# Substitutions in a nanobody against a ketopantoate reductase domain

The surface this nanobody covers is mostly helical, with a rim of loops, and mixes nonpolar side chains with acidic and basic ones. It belongs to a bacterial ketopantoate reductase C-terminal domain-containing protein. All structures here are computer models, and every effect on binding is predicted from them rather than measured.

Target: MAVRVSDDIQAELWEKFVFISALSAACGLARAPIGAVRDAPLGEELIRRAVAEVAAVARARGIALSSSPDRVVERILGLDPALRPSFLLDLERGGPTELDVLSGTVSRLGAEEGVATPVHDTAWTAFSAATVA

Starting nanobody: QVQLVESGGGLVQAGGSLRLSCAASGRTSDILNMGWFRQAPGKERDIVAAIYIIDGYLYYADSVKGRFTISRDNAKNTVYLQMNSLKPEDTAVYYCNAVVFDESGPSLVNSWGQGTQVTVSS

Co-folded model of the target and the binder:
Amino acid sequence: MAVRVSDDIQAELWEKFVFISALSAACGLARAPIGAVRDAPLGEELIRRAVAEVAAVARARGIALSSSPDRVVERILGLDPALRPSFLLDLERGGPTELDVLSGTVSRLGAEEGVATPVHDTAWTAFSAATVA
Amino acid sequence: QVQLVESGGGLVQAGGSLRLSCAASGRTSDILNMGWFRQAPGKERDIVAAIYIIDGYLYYADSVKGRFTISRDNAKNTVYLQMNSLKPEDTAVYYCNAVVFDESGPSLVNSWGQGTQVTVSS
């Protein structure tokens, strides 16, 4: 059996993408570090939904993720509560941000694959509108 | 760590063309997007164009749409910027950029090249 090297490399990139895009969407929408997000009403549910959306897009693209959505959520909730992803600093400065790259990518692929991505759709709109102002 | 080396800058008359290249080396499998920024003297560094690795999406600043084209040679981890119909206001130092997953934390980091001068004379 031939090793599917391209699938393994793509899966590793997607594992990182699931984690960072969900974290970035949640913190970006809240304009807050992860501790404040997870402790807010429905904060853990927001994170869970954000992870589930990206994981579903990955599955629709045929990516074999090794980490379950629940494990990704646990990793995010276990982060240093003061942690601010780098995009949050860019968003506060009002310039172009990696959030368009992350949430925009999730939303575009979701539409292509017929996968609902409402958290990421909302994040993409919010980030795009903020950079226009 | 990702290292970026630009080439292809120079002096050209208005209406002319240049092609910039940026070769990436190091941990290139962690690159999310690559692109070009430019900085004129006394001004802030502005995005020019970018290519997103996950889905192949192309971004262009309004000021360069229709004149500049970004492309990528996946096998060589190299991106190109074809600059046509150049104007004096395109004069700047052009920097290659890569957005890369940070191994030390759950974040993204920017990698930058040293820059290549583009000068468009009227």

Residues are numbered sequentially along each chain, not by an antibody convention. Each mutant is built on, and compared with, the incumbent: the best design so far.

## Tyr52 to Asp

If Tyr52 to Asp is tested, it should come out far behind the incumbent. This CDR2 tyrosine rests against target Val101 and Arg108, whereas the mutant finds no reliable binding position. A carboxylate may be poorly suited beside the nonpolar valine, even with an arginine nearby.

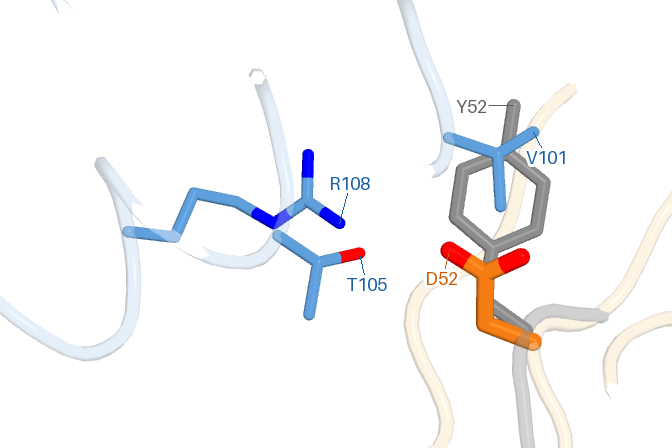
Tyr52 to Asp is overlaid on the earlier pose near target Val101, Thr105 and Arg108, with the old side chain gray, the new orange and the target blue. Only one of the repeated predictions is pictured each time, with dashes for its possible hydrogen bonds; the text follows the consensus of the predictions, so the two can differ.

## Val99 to Ala and Leu108 to Lys

This CDR3 pair is predicted to perform worse than the incumbent. Ala99 only grazes target Glu98, against which the valine packed. Lys108 forms salt bridges with target Asp90 and Glu98 but gives up the leucine's contact with Leu102, and the binder shifts. The new charge pairs apparently do not repay the lost packing.

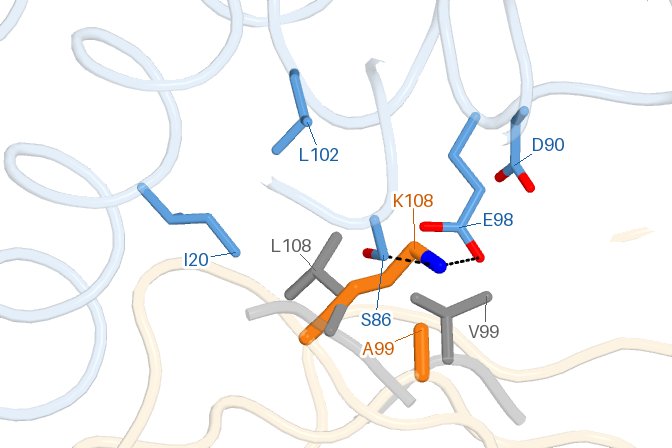
Val99 to Ala and Leu108 to Lys are shown with target Ile20, Ser86, Asp90, Glu98 and Leu102.

## Asp55 to His and Leu108 to Tyr

This mutant is modelled as a far weaker binder and has no credible docked arrangement. Histidine removes the CDR2 charge that pairs with target Arg108, while tyrosine may crowd the leucine's place beside target Ile20 and Leu102. Either could be responsible.

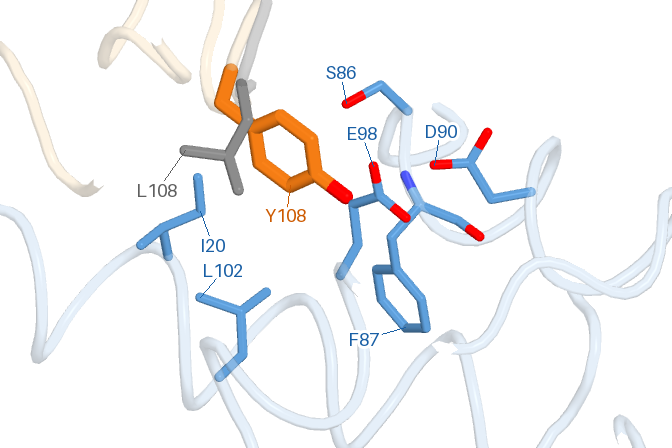
Leu108 to Tyr is shown with target Ile20, Ser86, Glu98 and Leu102.

## Leu32 to Phe

Predicted binding with Leu32 to Phe improves. The CDR1 leucine hardly reaches target Phe17 and Leu102, but the ring contacts both, along with Leu13, Lys16 and Ile20. The binder shifts, and its Phe101 trades target Leu13 and Phe17 for Phe19. The larger side chain probably fills an underoccupied hydrophobic hollow, and this mutant becomes the incumbent.

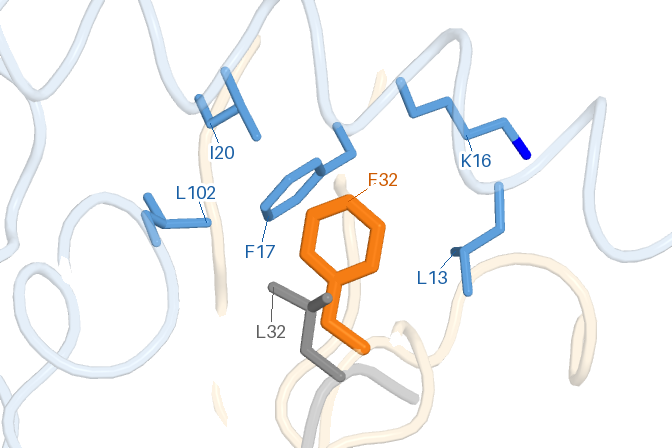
Leu32 to Phe is shown with target Leu13, Lys16, Phe17, Ile20 and Leu102.

## Phe32 to Tyr and Ile54 to Met

In the model, this pair looks like a large step backward. Tyr32 hydrogen-bonds to the backbone of target Val101 but loses Leu13, Lys16 and Ile20. In CDR2, Met54 retains the isoleucine's partners, target Leu13, Trp14, Phe17 and Thr105. The visible loss is at binder position 32, though either substitution may contribute.

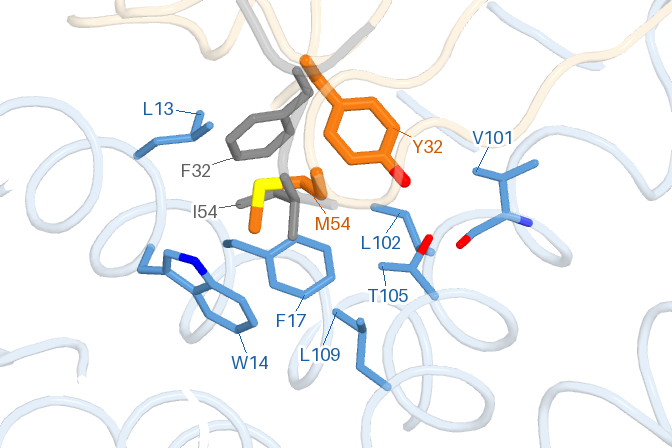
Phe32 to Tyr and Ile54 to Met are shown with target Leu13, Trp14, Phe17, Val101 and Leu102.

## Tyr57 to Leu

Tyr57 to Leu should come out about level with the incumbent. Both side chains lie against target Arg108, suggesting that this CDR2 contact needs no aromatic ring. The tyrosine stays.

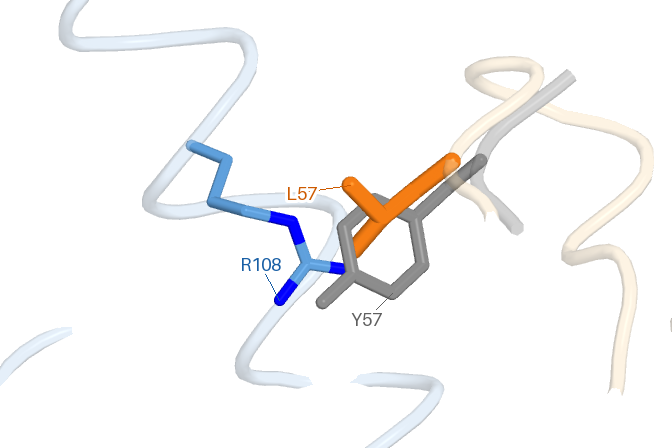
Tyr57 to Leu is shown with target Arg108.

## Asp55 to Glu and Phe101 to Asn

This form is expected to perform far worse, and the model cannot place it with confidence. Glutamate keeps the charge that pairs with target Arg108 but lengthens its reach. Asparagine replaces a CDR3 ring lying on target Lys16, Phe19 and Ile20. Altered salt-bridge geometry and lost hydrophobic cover are both plausible causes.

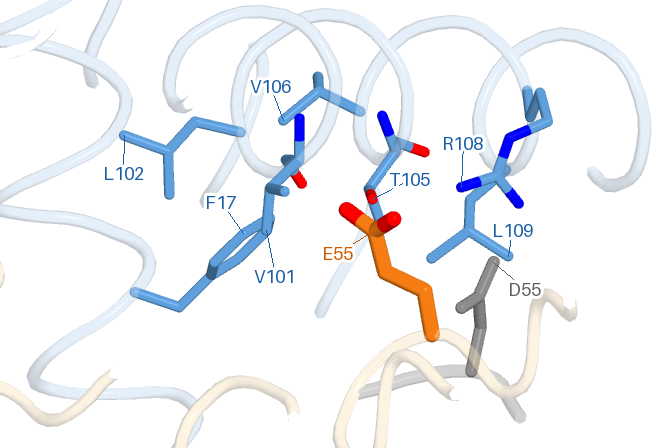
Asp55 to Glu is overlaid on the earlier pose near target Thr105, Arg108 and Leu109.

## Ser29 to Val and Tyr52 to Gly

Set against the incumbent, this mutant is a far weaker predicted binder. In CDR1, Val29 packs against target Glu12, which the serine only skims, placing a nonpolar group beside a charge. Gly52 abandons the tyrosine's contacts with target Pro96 and Val101. The two effects cannot be separated here.

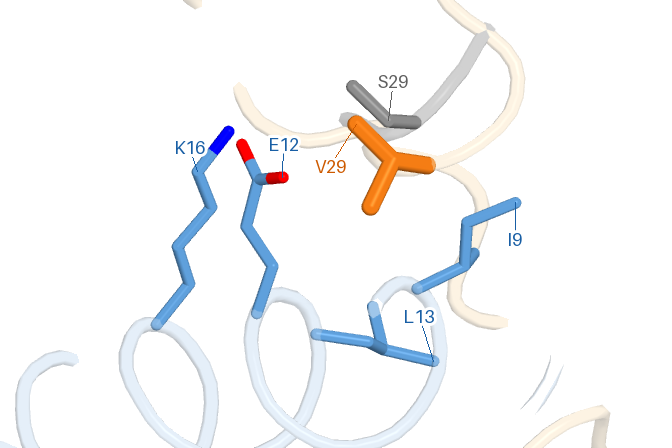
Ser29 to Val is shown with target Ile9, Glu12, Leu13 and Lys16.

## Phe32 to Tyr

Computed binding with Phe32 to Tyr alone worsens. The tyrosine hydrogen-bonds to the target backbone at Leu13 and Phe17 but no longer packs against Lys16, Ile20 or Leu102. Accommodating the hydroxyl seems to pull the ring from its best fit. The drop is smaller than with Met54 present, implying that methionine added its own cost.

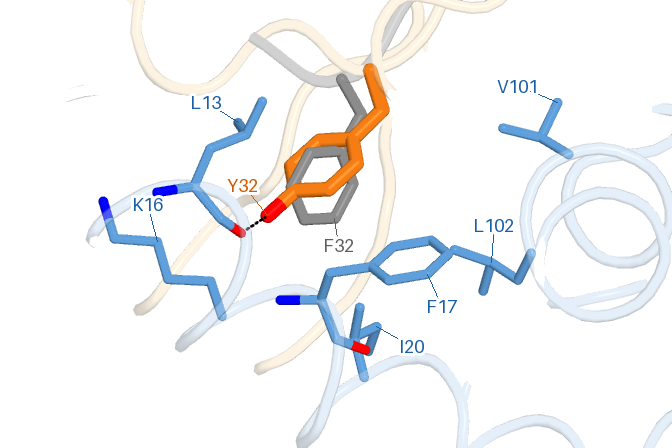
Phe32 to Tyr is shown with target Leu13, Lys16, Phe17, Ile20 and Leu102.

## Tyr52 to Phe and Pro106 to Asp

This mutant looks like a major setback in the predictions. Phe52 keeps target Val101 but loses Pro96. In CDR3, Asp106 gains a salt bridge to target Arg75 while surrendering the proline's contacts with Leu79 and Leu83. Binder Phe32 also loses much of its packing, so the disturbance appears to spread.

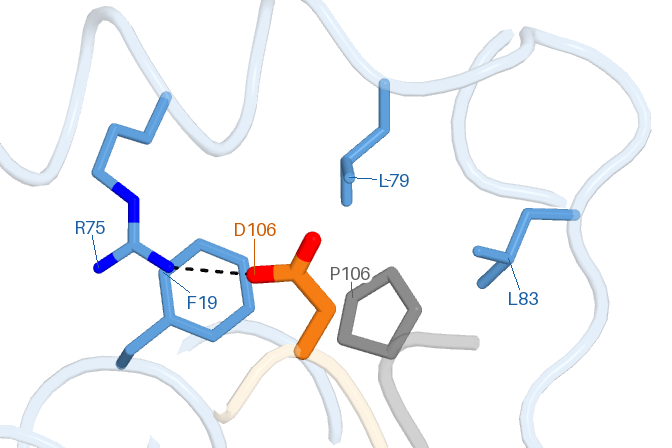
Pro106 to Asp is shown with target Phe19, Arg75, Leu79 and Leu83.

## Phe32 to Tyr and Tyr52 to Thr

If tested, this pair should fall behind the incumbent. Tyr32 retains only target Phe17 and Leu102, and Thr52 merely brushes target Val101 and Thr105. Tyr32 alone fares similarly, so the threonine may cost little.

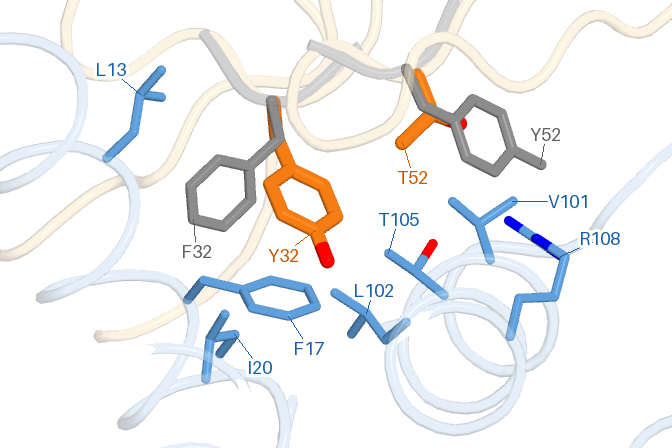
Phe32 to Tyr and Tyr52 to Thr are shown with target Phe17, Val101, Leu102 and Thr105.

## Tyr59 to Asn and Ser107 to Tyr

This form is predicted to perform on a par with the incumbent and is not kept. In CDR3, Tyr107 spreads over target Phe19, Ile20, Leu23 and Leu83, where serine made almost no contact. However, the binder shifts, its Pro106 leaves Phe19 and Leu83, and Asn59 in CDR2 loses target Gly95 and Pro96. Gains and losses may cancel.

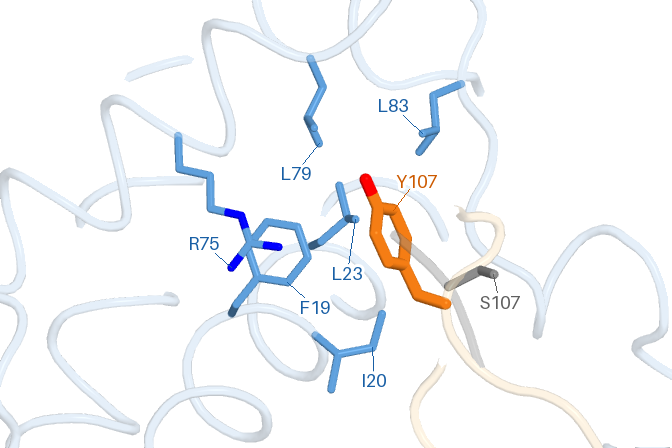
Ser107 to Tyr is shown with target Phe19, Ile20, Leu23 and Leu83.

## Tyr52 to Gly and Gly105 to Arg

This mutant is computed to be a stronger binder and becomes the incumbent. Gly52 has no lasting target contact, and Arg105 in CDR3, like the glycine it replaces, scarcely meets target Leu83. Binder Asp55 gains a hydrogen bond to target Thr105, but the contacts do not fully explain the gain. The ring at binder position 52 is evidently dispensable in this combination.

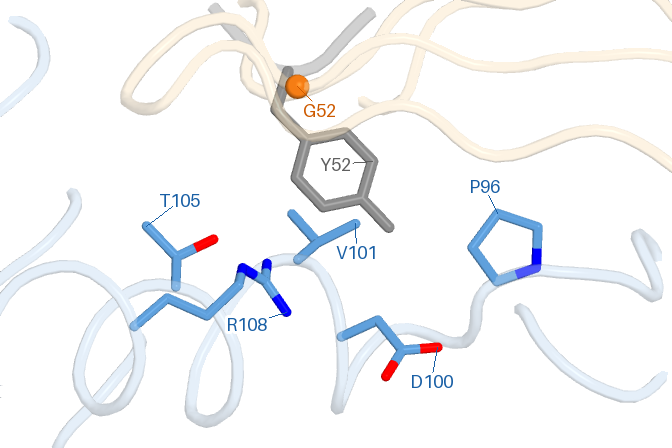
Tyr52 to Gly is shown with target Pro96, Val101, Thr105 and Arg108.

## Ile54 to Trp

Predicted binding with Ile54 to Trp worsens sharply. Tryptophan touches the same target residues, Leu13, Trp14, Phe17 and Thr105. Yet binder Asp55 loses its hold on Thr105, and binder Ser29 its hydrogen bond to target Glu12. The site probably demands a particular shape, with the bulky ring displacing its neighbors.

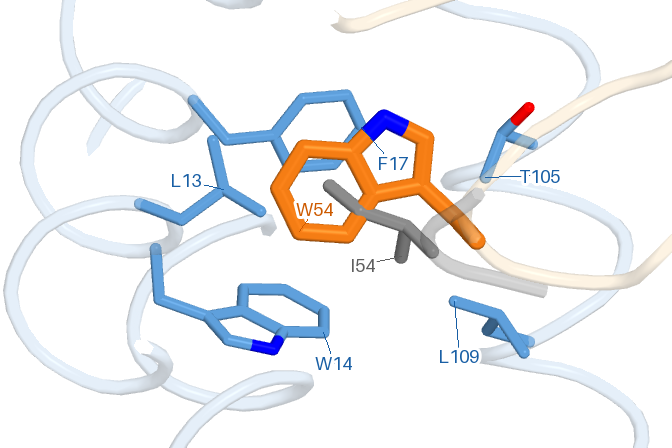
Ile54 to Trp is shown with target Leu13, Trp14, Phe17 and Thr105.

## Val99 to Lys and Pro106 to Ala

In the model, this pair looks like a wash and is set aside. Neither valine nor lysine at binder position 99 engages the target consistently. Ala106 keeps target Phe19 and Leu83 while losing Leu79, suggesting that another small nonpolar residue can serve here.

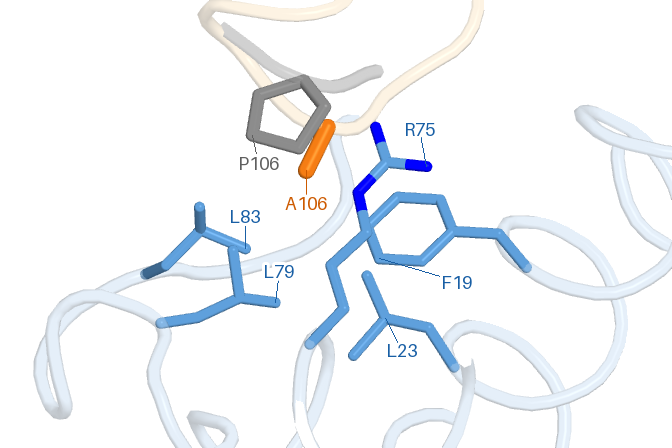
Pro106 to Ala is shown with target Phe19, Leu79 and Leu83.

## Val99 to Lys and Asn110 to His

This mutant should come out roughly even with the incumbent, which remains in place. Lys99 forms a salt bridge with target Asp90, and His110 in CDR3 trades a glancing contact with target Arg93 for a hydrogen bond to Glu92. Binder Phe32 loses target Leu102. The new polar bonds may bring little because water competes for the same groups.

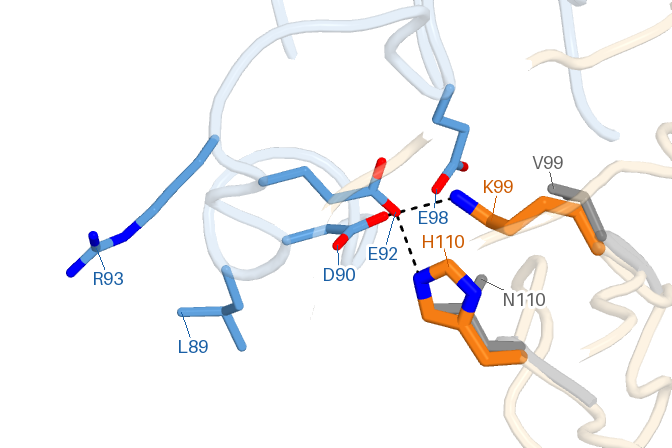
Val99 to Lys and Asn110 to His are shown with target Asp90, Glu92 and Arg93.

## Asn33 to Thr and Val99 to Lys

This form is predicted to perform better and becomes the incumbent. Thr33 in CDR1 packs against target Val101, as asparagine did, while Lys99 only grazes target Glu98. Threonine's methyl group may suit the valine better. The earlier Lys99 mutants brought no gain, which points toward Thr33, but neither substitution is tested alone.

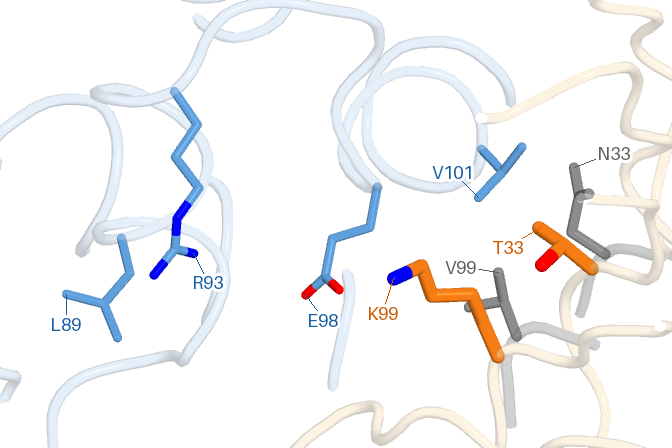
Asn33 to Thr and Val99 to Lys are shown with target Glu98 and Val101.

## The resulting design

The best design carries Leu32 to Phe, Asn33 to Thr, Tyr52 to Gly, Val99 to Lys and Gly105 to Arg. It is predicted to bind far better than the starting nanobody, with a confidently modelled interface.

Final nanobody: QVQLVESGGGLVQAGGSLRLSCAASGRTSDIFTMGWFRQAPGKERDIVAAIGIIDGYLYYADSVKGRFTISRDNAKNTVYLQMNSLKPEDTAVYYCNAKVFDESRPSLVNSWGQGTQVTVSS

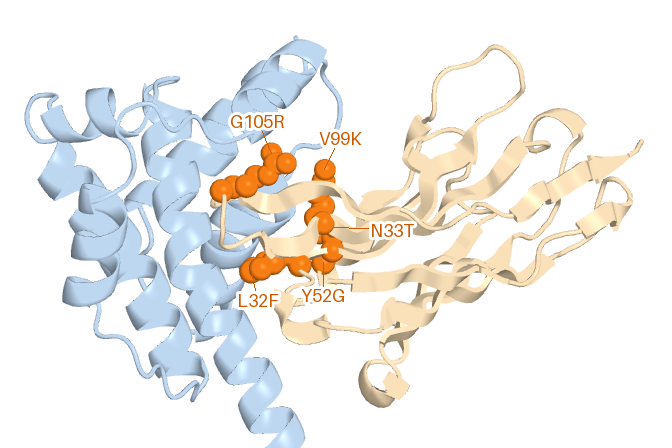
The final complex shows the target in pale blue, the binder in pale orange and the substituted side chains as orange spheres.

## What this target wants

The predictions favor closely fitted nonpolar side chains over the target's Leu13, Phe17, Ile20 and Leu102. The clearest preferences are phenylalanine at binder position 32 and isoleucine at 54. Binder Phe101, Leu108 and a small nonpolar residue at 106 extend the hydrophobic cover, although their substitutions are tested only in pairs.

Around this core, the favored design pairs binder Asp55 with target Arg108, Asp30 with Lys16, Arg27 with Glu12 and Glu103 with Arg75. Binder Ser29 hydrogen-bonds to target Glu12 and Lys16, and binder Thr33 covers target Val101. Binder position 57 accepts leucine, and 52 can do without a side chain alongside Arg105.

The predictions argue against a hydroxyl on the ring at binder position 32, extra bulk at 54 and aspartate at 52. They also disfavor mutants that buy a salt bridge or hydrogen bond at the expense of nonpolar packing.